# Mutating a helical minibinder against UreE

The starting design was a 93-residue helical minibinder that could not be placed on its target with any confidence. That target was the bacterial urease accessory protein UreE, which helps deliver nickel to urease.

Target sequence: MIIVNKLVNNGIKQSGDQEIDLVPLNWEDRQRSRQRITTSAGREVGLALPTGSILTPGDILFQNETLQIMVAGQPEQVLVVSAVDQQEFGLICYQVGNLHQPISLQGDQILLPYHRSISLQLSRLGFNFVKDRRVFVPISLTHYQHAH

Starting binder: MTEEEEEEENETEEERRYREQYKKQAKEYMKQLKELEKKTEDPELKKYIKNQIKKQEKAKPRKAIEYVLHAQVIEVLLKASRKEYEKIQKKAQ

Predicted complex (target, then binder):
Amino acid sequence: MIIVNKLVNNGIKQSGDQEIDLVPLNWEDRQRSRQRITTSAGREVGLALPTGSILTPGDILFQNETLQIMVAGQPEQVLVVSAVDQQEFGLICYQVGNLHQPISLQGDQILLPYHRSISLQLSRLGFNFVKDRRVFVPISLTHYQHAH
Amino acid sequence: MTEEEEEEENETEEERRYREQYKKQAKEYMKQLKELEKKTEDPELKKYIKNQIKKQEKAKPRKAIEYVLHAQVIEVLLKASRKEYEKIQKKAQ
């Protein structure tokens, strides 16, 4: 079992023969700093990262001369809310923020994790949305957050 | 049979559309990775990119999820390679 207690800082190694093995994780599992994972190729990985660590697709968990283990986004159920204009786009972001949901932005679309209760609330607000399966990487607030 | 049941996970028309979308996305990222390989002068990075292109061209996704994961591999390779390229160019100043 490979134990990971810190991320690899430099993702590119010499040699073109590195195998890339993946750890597909949904957005919530990327926040679990301590867990046991089986990679796509069947390797066992033990995460022992500091509490509060958040993984991002593309993060390197392990690297040597022949192997790179990389985090990937696992597609998951999302609500995709579409805006017809800029005013509606702002209203959607505002209303979803009031629901305390993380969001991702893709053009005129606002993505958020699927919850039946949230879908009912969006419907009551009259927004145009669909249920879809996508890789969800929420906007990071780290740049704007203060340590409290 | 359980294996046949997994292969018969024939999803909605929307899943078929997004499978084609991610197939297209993988092709676009691969194109950009190939362009980066051509302009890369550093021999180690160039060799790395070239070998990864070869490996990813052999990938044969079948189910919709495999297309999504494949596109992500190529995207991550592209972003990591661009970052390393920029580091090398900055040191050459």

All structures and binding effects described here came from computation, not measurement. Each step tested one binder mutation against the baseline, the best design up to that point.

## Step 1: Y to W at position 48

Changing Y to W at position 48, in helix 3, was predicted to be neutral. The binding mode was uncertain with either aromatic side chain, and Y48 stayed.

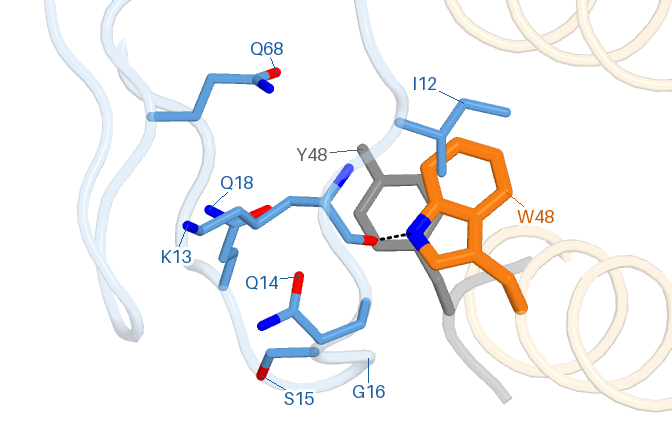
Y to W at position 48, with the old side chain gray, the new one orange, and target residues including I12, Q14, S15 and G16 blue. The close-ups each come from a single predicted structure, whose polar contacts are dashed; the text goes by what most predictions agree on, which may be fewer bonds.

## Step 2: E to A at position 84

Predicted affinity was lower after E to A at position 84. This trimmed an acidic side chain from helix 4, but neither version had a reliable placement from which to explain the loss.

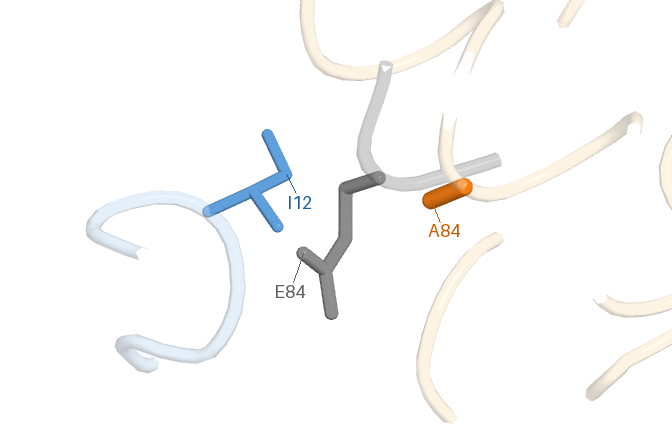
E to A at position 84, with target I12.

## Step 3: Y to R at position 22

The mutation Y to R at position 22, in helix 2, was predicted to be deleterious. A flexible cation replaced an aromatic ring, and the interface remained undefined.

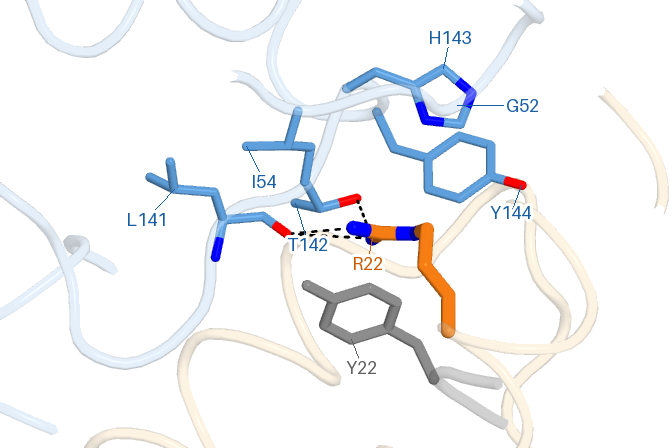
Y to R at position 22, with the old binder superposed on the new pose and target residues including I54, L141 and Y144.

## Step 4: Q to Y at position 72

With Q to Y at position 72, the design was inferior by the score. Adding a ring to helix 4 did not settle the binder, so no dependable contacts explained the result.

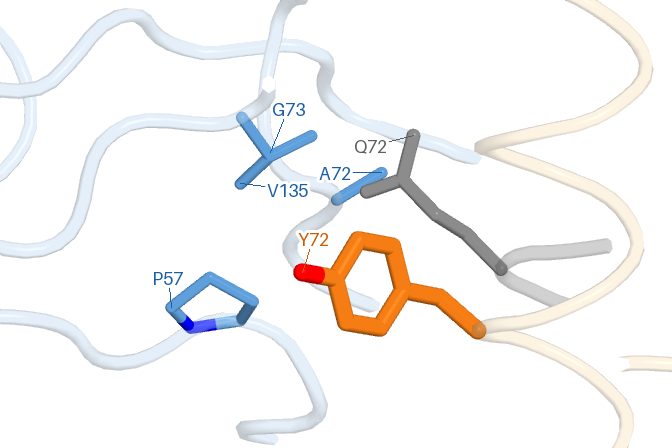
Q to Y at position 72, with target P57, A72, G73 and V135.

## Step 5: Q to Y at position 52

The predicted effect of Q to Y at position 52, in helix 3, was negative. The complex was still unresolved, and the starting design remained the baseline.

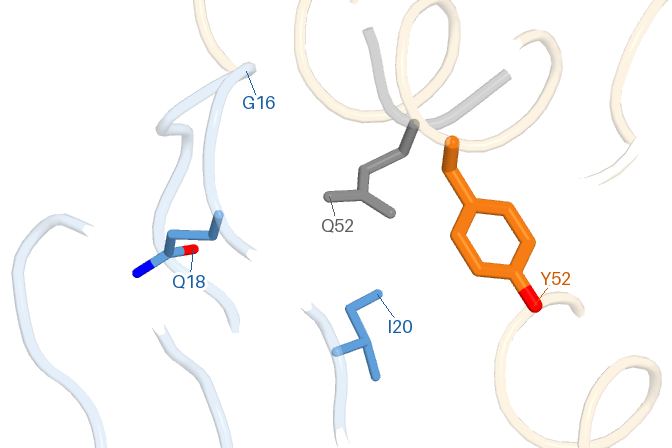
Q to Y at position 52, with target G16, Q18 and I20.

## Step 6: Q to V at position 52

Predicted affinity was far higher after Q to V at position 52. The previously unplaced binder now adopted a defined pose, with its V52 against G16 in a target loop. Glycine has no side chain, so a compact nonpolar group can approach its backbone closely. Glutamine and tyrosine were plausibly too long or too polar for that fit. V52 entered the baseline.

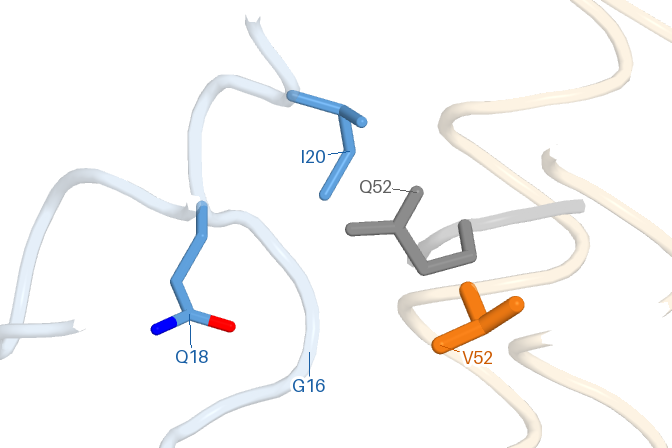
Q to V at position 52, with target G16, Q18 and I20.

## Step 7: Y to I at position 18

Changing Y to I at position 18, in helix 2, was predicted to be deleterious. Both side chains touched target R133, but binder V52 lost its packing against target G16, as did binder K55 against target Q18. Isoleucine may have shifted the binder enough to loosen helix 3.

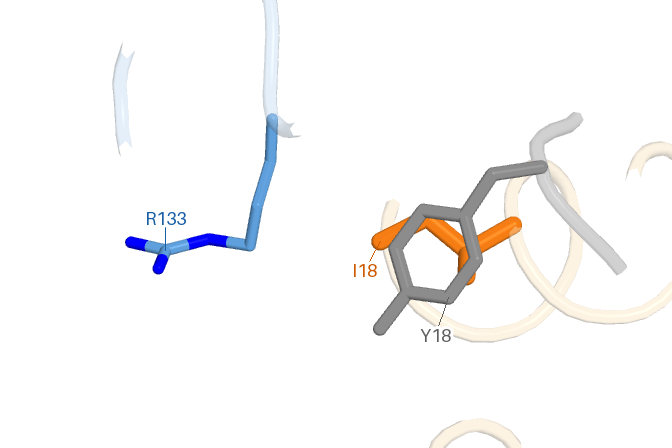
Y to I at position 18, with target R133.

## Step 8: Y to H at position 48

The variant with Y to H at position 48 was inferior by the score. Tyrosine had lain across target I12, Q14, S15 and G16, whereas histidine touched S15 and hydrogen-bonded to the G16 backbone. Binder N51, V52 and K55 also lost packing against this loop. One new hydrogen bond apparently could not replace the larger ring's coverage.

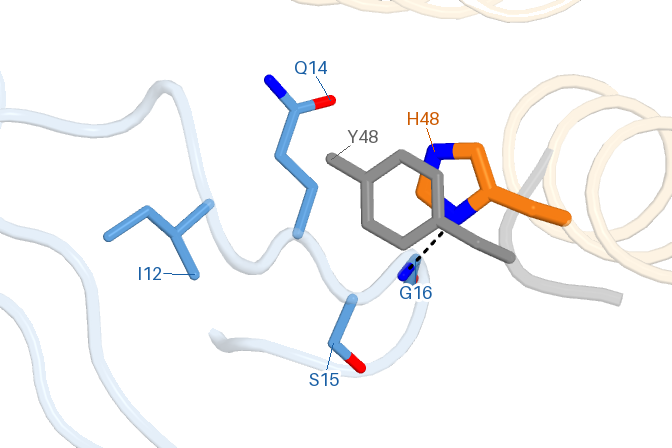
Y to H at position 48, with target I12, Q14, S15 and G16.

## Step 9: K to R at position 55

The mutation K to R at position 55, in helix 3, had a negative predicted effect. Lysine had hydrogen-bonded to the backbone of target D17 and rested against D17 and Q18. Arginine moved one residue along the target, bonding to the Q18 backbone and touching Q18 and E19. Binder A80 gained contact with target I12, while binder Y48 lost target Q14. With charge conserved, reach and shape probably made the difference.

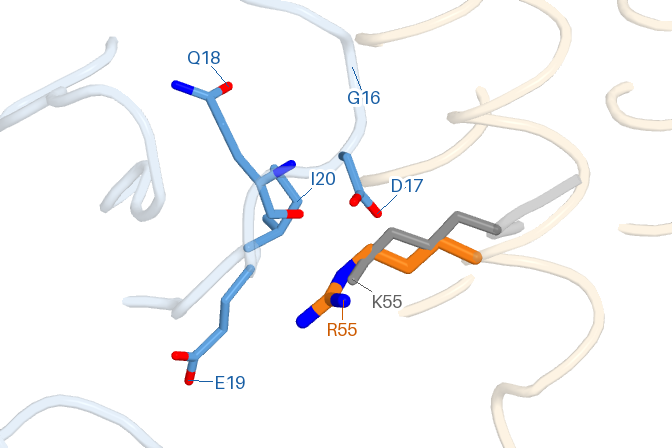
K to R at position 55, with target residues including D17, Q18 and E19.

## Step 10: Y to L at position 18

Changing Y to L at position 18 was predicted to be beneficial. Leucine kept tyrosine's contact with target R133 and added P75, whose nonpolar ring suits an aliphatic partner. That seemingly outweighed lost packing between binder K55 and target Q18, and between binder Q72 and target G73. Isoleucine had not reached P75, suggesting that the position of the branch mattered. L18 joined V52 in the baseline.

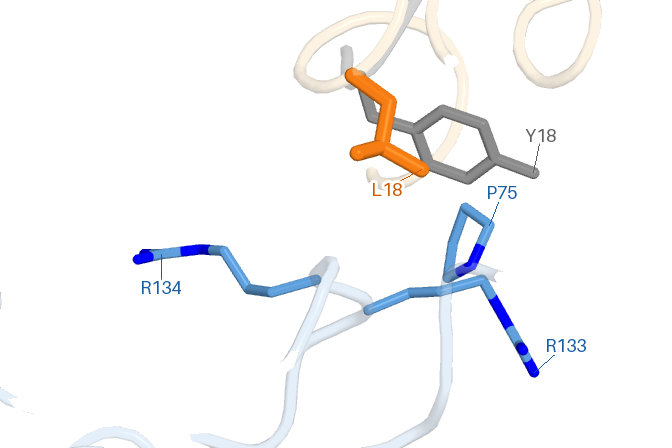
Y to L at position 18, with target P75, R133 and R134.

## Step 11: A to V at position 80

Predicted affinity was far lower with A to V at position 80, in helix 4. Alanine had only grazed target N10 and I12, yet with valine the binder no longer docked convincingly. Branching next to the backbone may have crowded the interface or strained the helix.

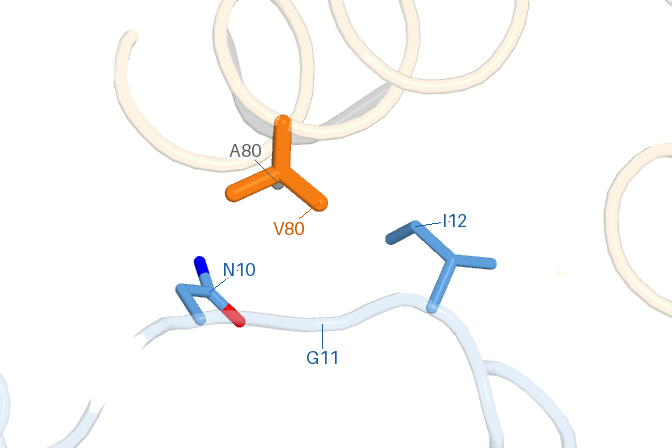
A to V at position 80, with the variant superposed on the earlier design's pose beside target N10, G11 and I12.

## Step 12: A to W at position 80

The predicted effect of A to W at position 80 was negative. Tryptophan reached much farther than alanine, meeting target G11, I12, I60, Q68 and M70. These added contacts did not explain the decline, although accommodating the rigid ring may have carried a cost.

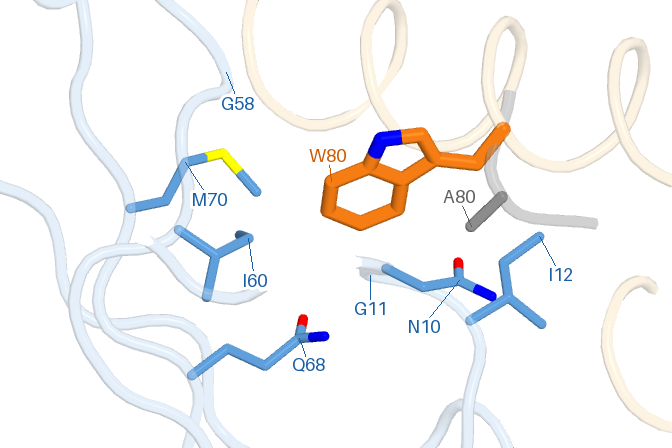
A to W at position 80, with target residues including I12, I60, Q68 and M70.

## Step 13: E to Y at position 14

The mutation E to Y at position 14, in helix 2, left predicted affinity essentially unchanged. Glutamate had touched target D132 and R133, close to the negative charge of D132. Tyrosine removed that repulsion, kept both contacts, and added packing and a backbone hydrogen bond at target K131. Binder E11 also formed a salt bridge with target R133. Despite these apparent gains, the baseline kept E14.

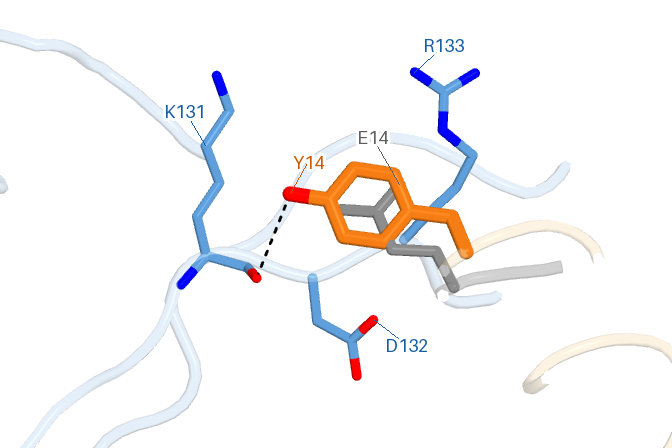
E to Y at position 14, with target K131, D132 and R133.

## Step 14: E to R at position 14

Reversing the charge, with E to R at position 14, was predicted to be neutral. Packing moved from target D132 and R133 to K131 and D132, with a hydrogen bond to the K131 backbone. Binder E7 and E11 gained salt bridges to target K131 and R133, respectively. Competition from water may make polar contacts worth little here, and E14 again stayed.

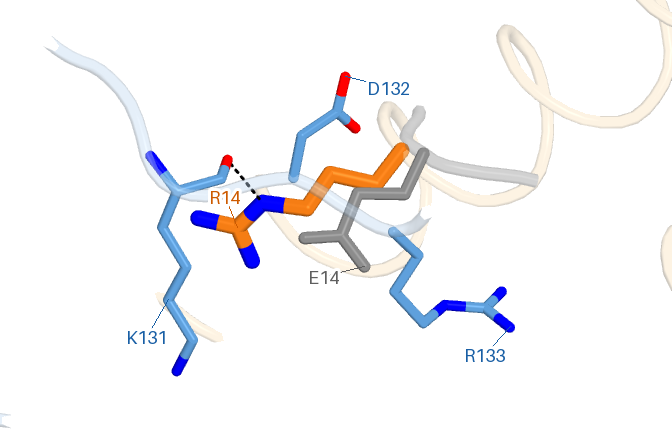
E to R at position 14, with target K131, D132 and R133.

## Step 15: V to L at position 73

With V to L at position 73, in helix 4, the design was far inferior by the score. Valine had fitted against target strand residues I20 and L22; leucine kept I20 but exchanged L22 for M70. Binder Q72 regained packing with target G73, and binder E14 moved away from the charge of target D132. However, binder V52 and K55 lost packing with target G16 and D17, suggesting that the longer side chain levered helix 3 off the loop.

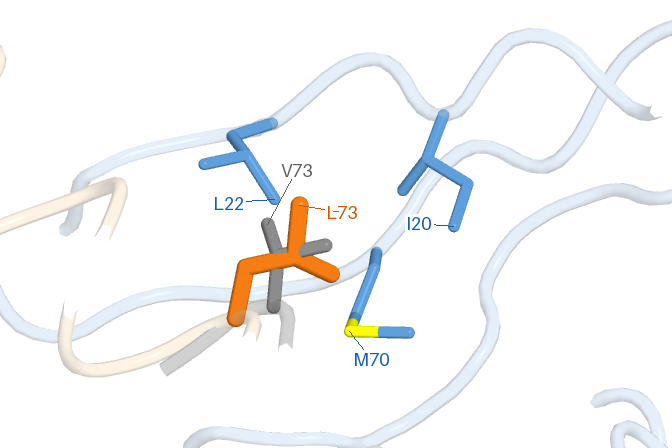
V to L at position 73, with target I20, L22 and M70.

## Step 16: A to Q at position 80

Predicted affinity was higher after A to Q at position 80. Where alanine had scarcely reached the target, glutamine lay against target I12 and hydrogen-bonded to target Q68. Its flexible chain probably delivered a polar tip without valine's early branch or tryptophan's bulk. Q80 was carried into the baseline.

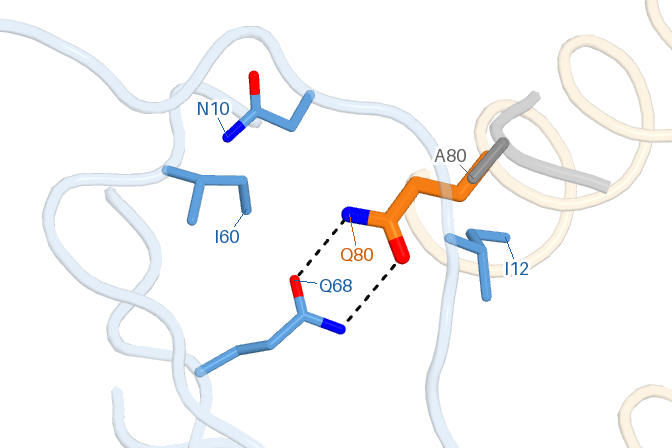
A to Q at position 80, with target N10, I12, I60 and Q68.

## Step 17: L to Y at position 18

The reversion L to Y at position 18 was predicted to be deleterious. Tyrosine still touched target R133 and added a hydrogen bond to its backbone, but gave up P75. Binder E14 lost its packing with target D132 and R133, and binder K55 lost a hydrogen bond to the target Q18 backbone. This supported the inference that reaching P75 mattered, and L18 was retained.

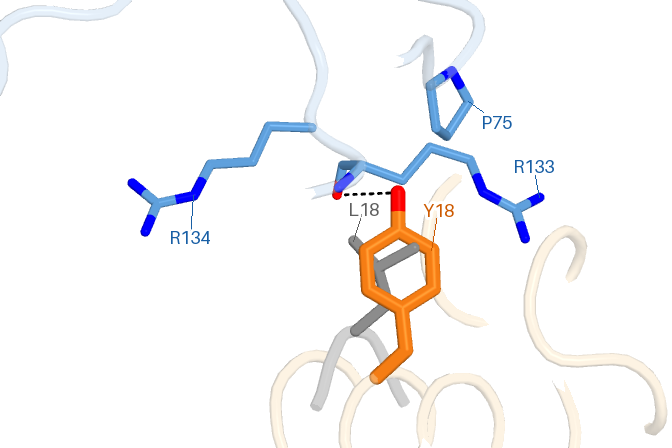
L to Y at position 18, with target P75, R133 and R134.

## The resulting design

The best design combined Q to V at position 52, Y to L at position 18 and A to Q at position 80. It was far superior to the start by the score, and its interface was modelled with confidence.

Final binder: MTEEEEEEENETEEERRLREQYKKQAKEYMKQLKELEKKTEDPELKKYIKNVIKKQEKAKPRKAIEYVLHAQVIEVLLKQSRKEYEKIQKKAQ

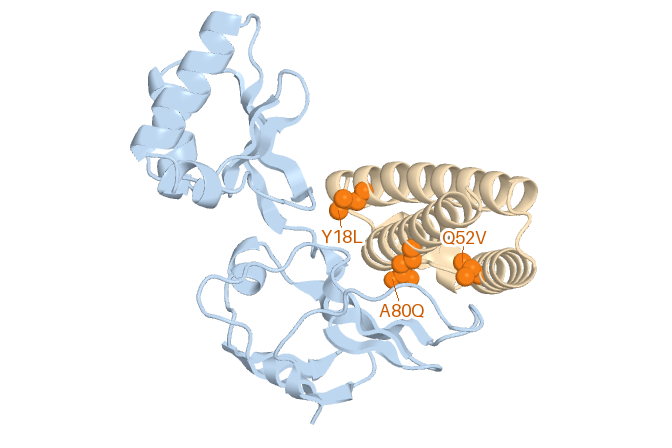
The whole final complex, with the target pale blue, the binder pale orange, and side chains that differ from the start as orange spheres.

## What UreE wants from a binder

Along the target loop from I12 to Q18, the predictions favored a close fit by binder helix 3: a broad aromatic ring at position 48, a compact nonpolar side chain at 52, and lysine at 55 to hydrogen-bond to the backbone. Binder N51 added a bond to the backbone of target S15.

Helix 4 supplied nonpolar packing, with binder I65 and V68 on target P75, binder L69 on target L22 and P24, and binder V76 on target G58 and M70, although these positions were not varied. The predictions favored valine at binder position 73, against target I20 and L22, and a slender polar glutamine at 80, within reach of target Q68. On helix 2, they favored leucine at 18, spanning target P75 and R133, while position 14 tolerated acidic, aromatic and basic side chains.

The predictions argued most strongly against leucine at binder position 73 and valine at 80. They also disfavored histidine at 48, glutamine or tyrosine at 52, arginine at 55, isoleucine or tyrosine at 18, and tryptophan at 80. Overall, they favored side chains sized to keep the helices seated together over those that merely added contacts.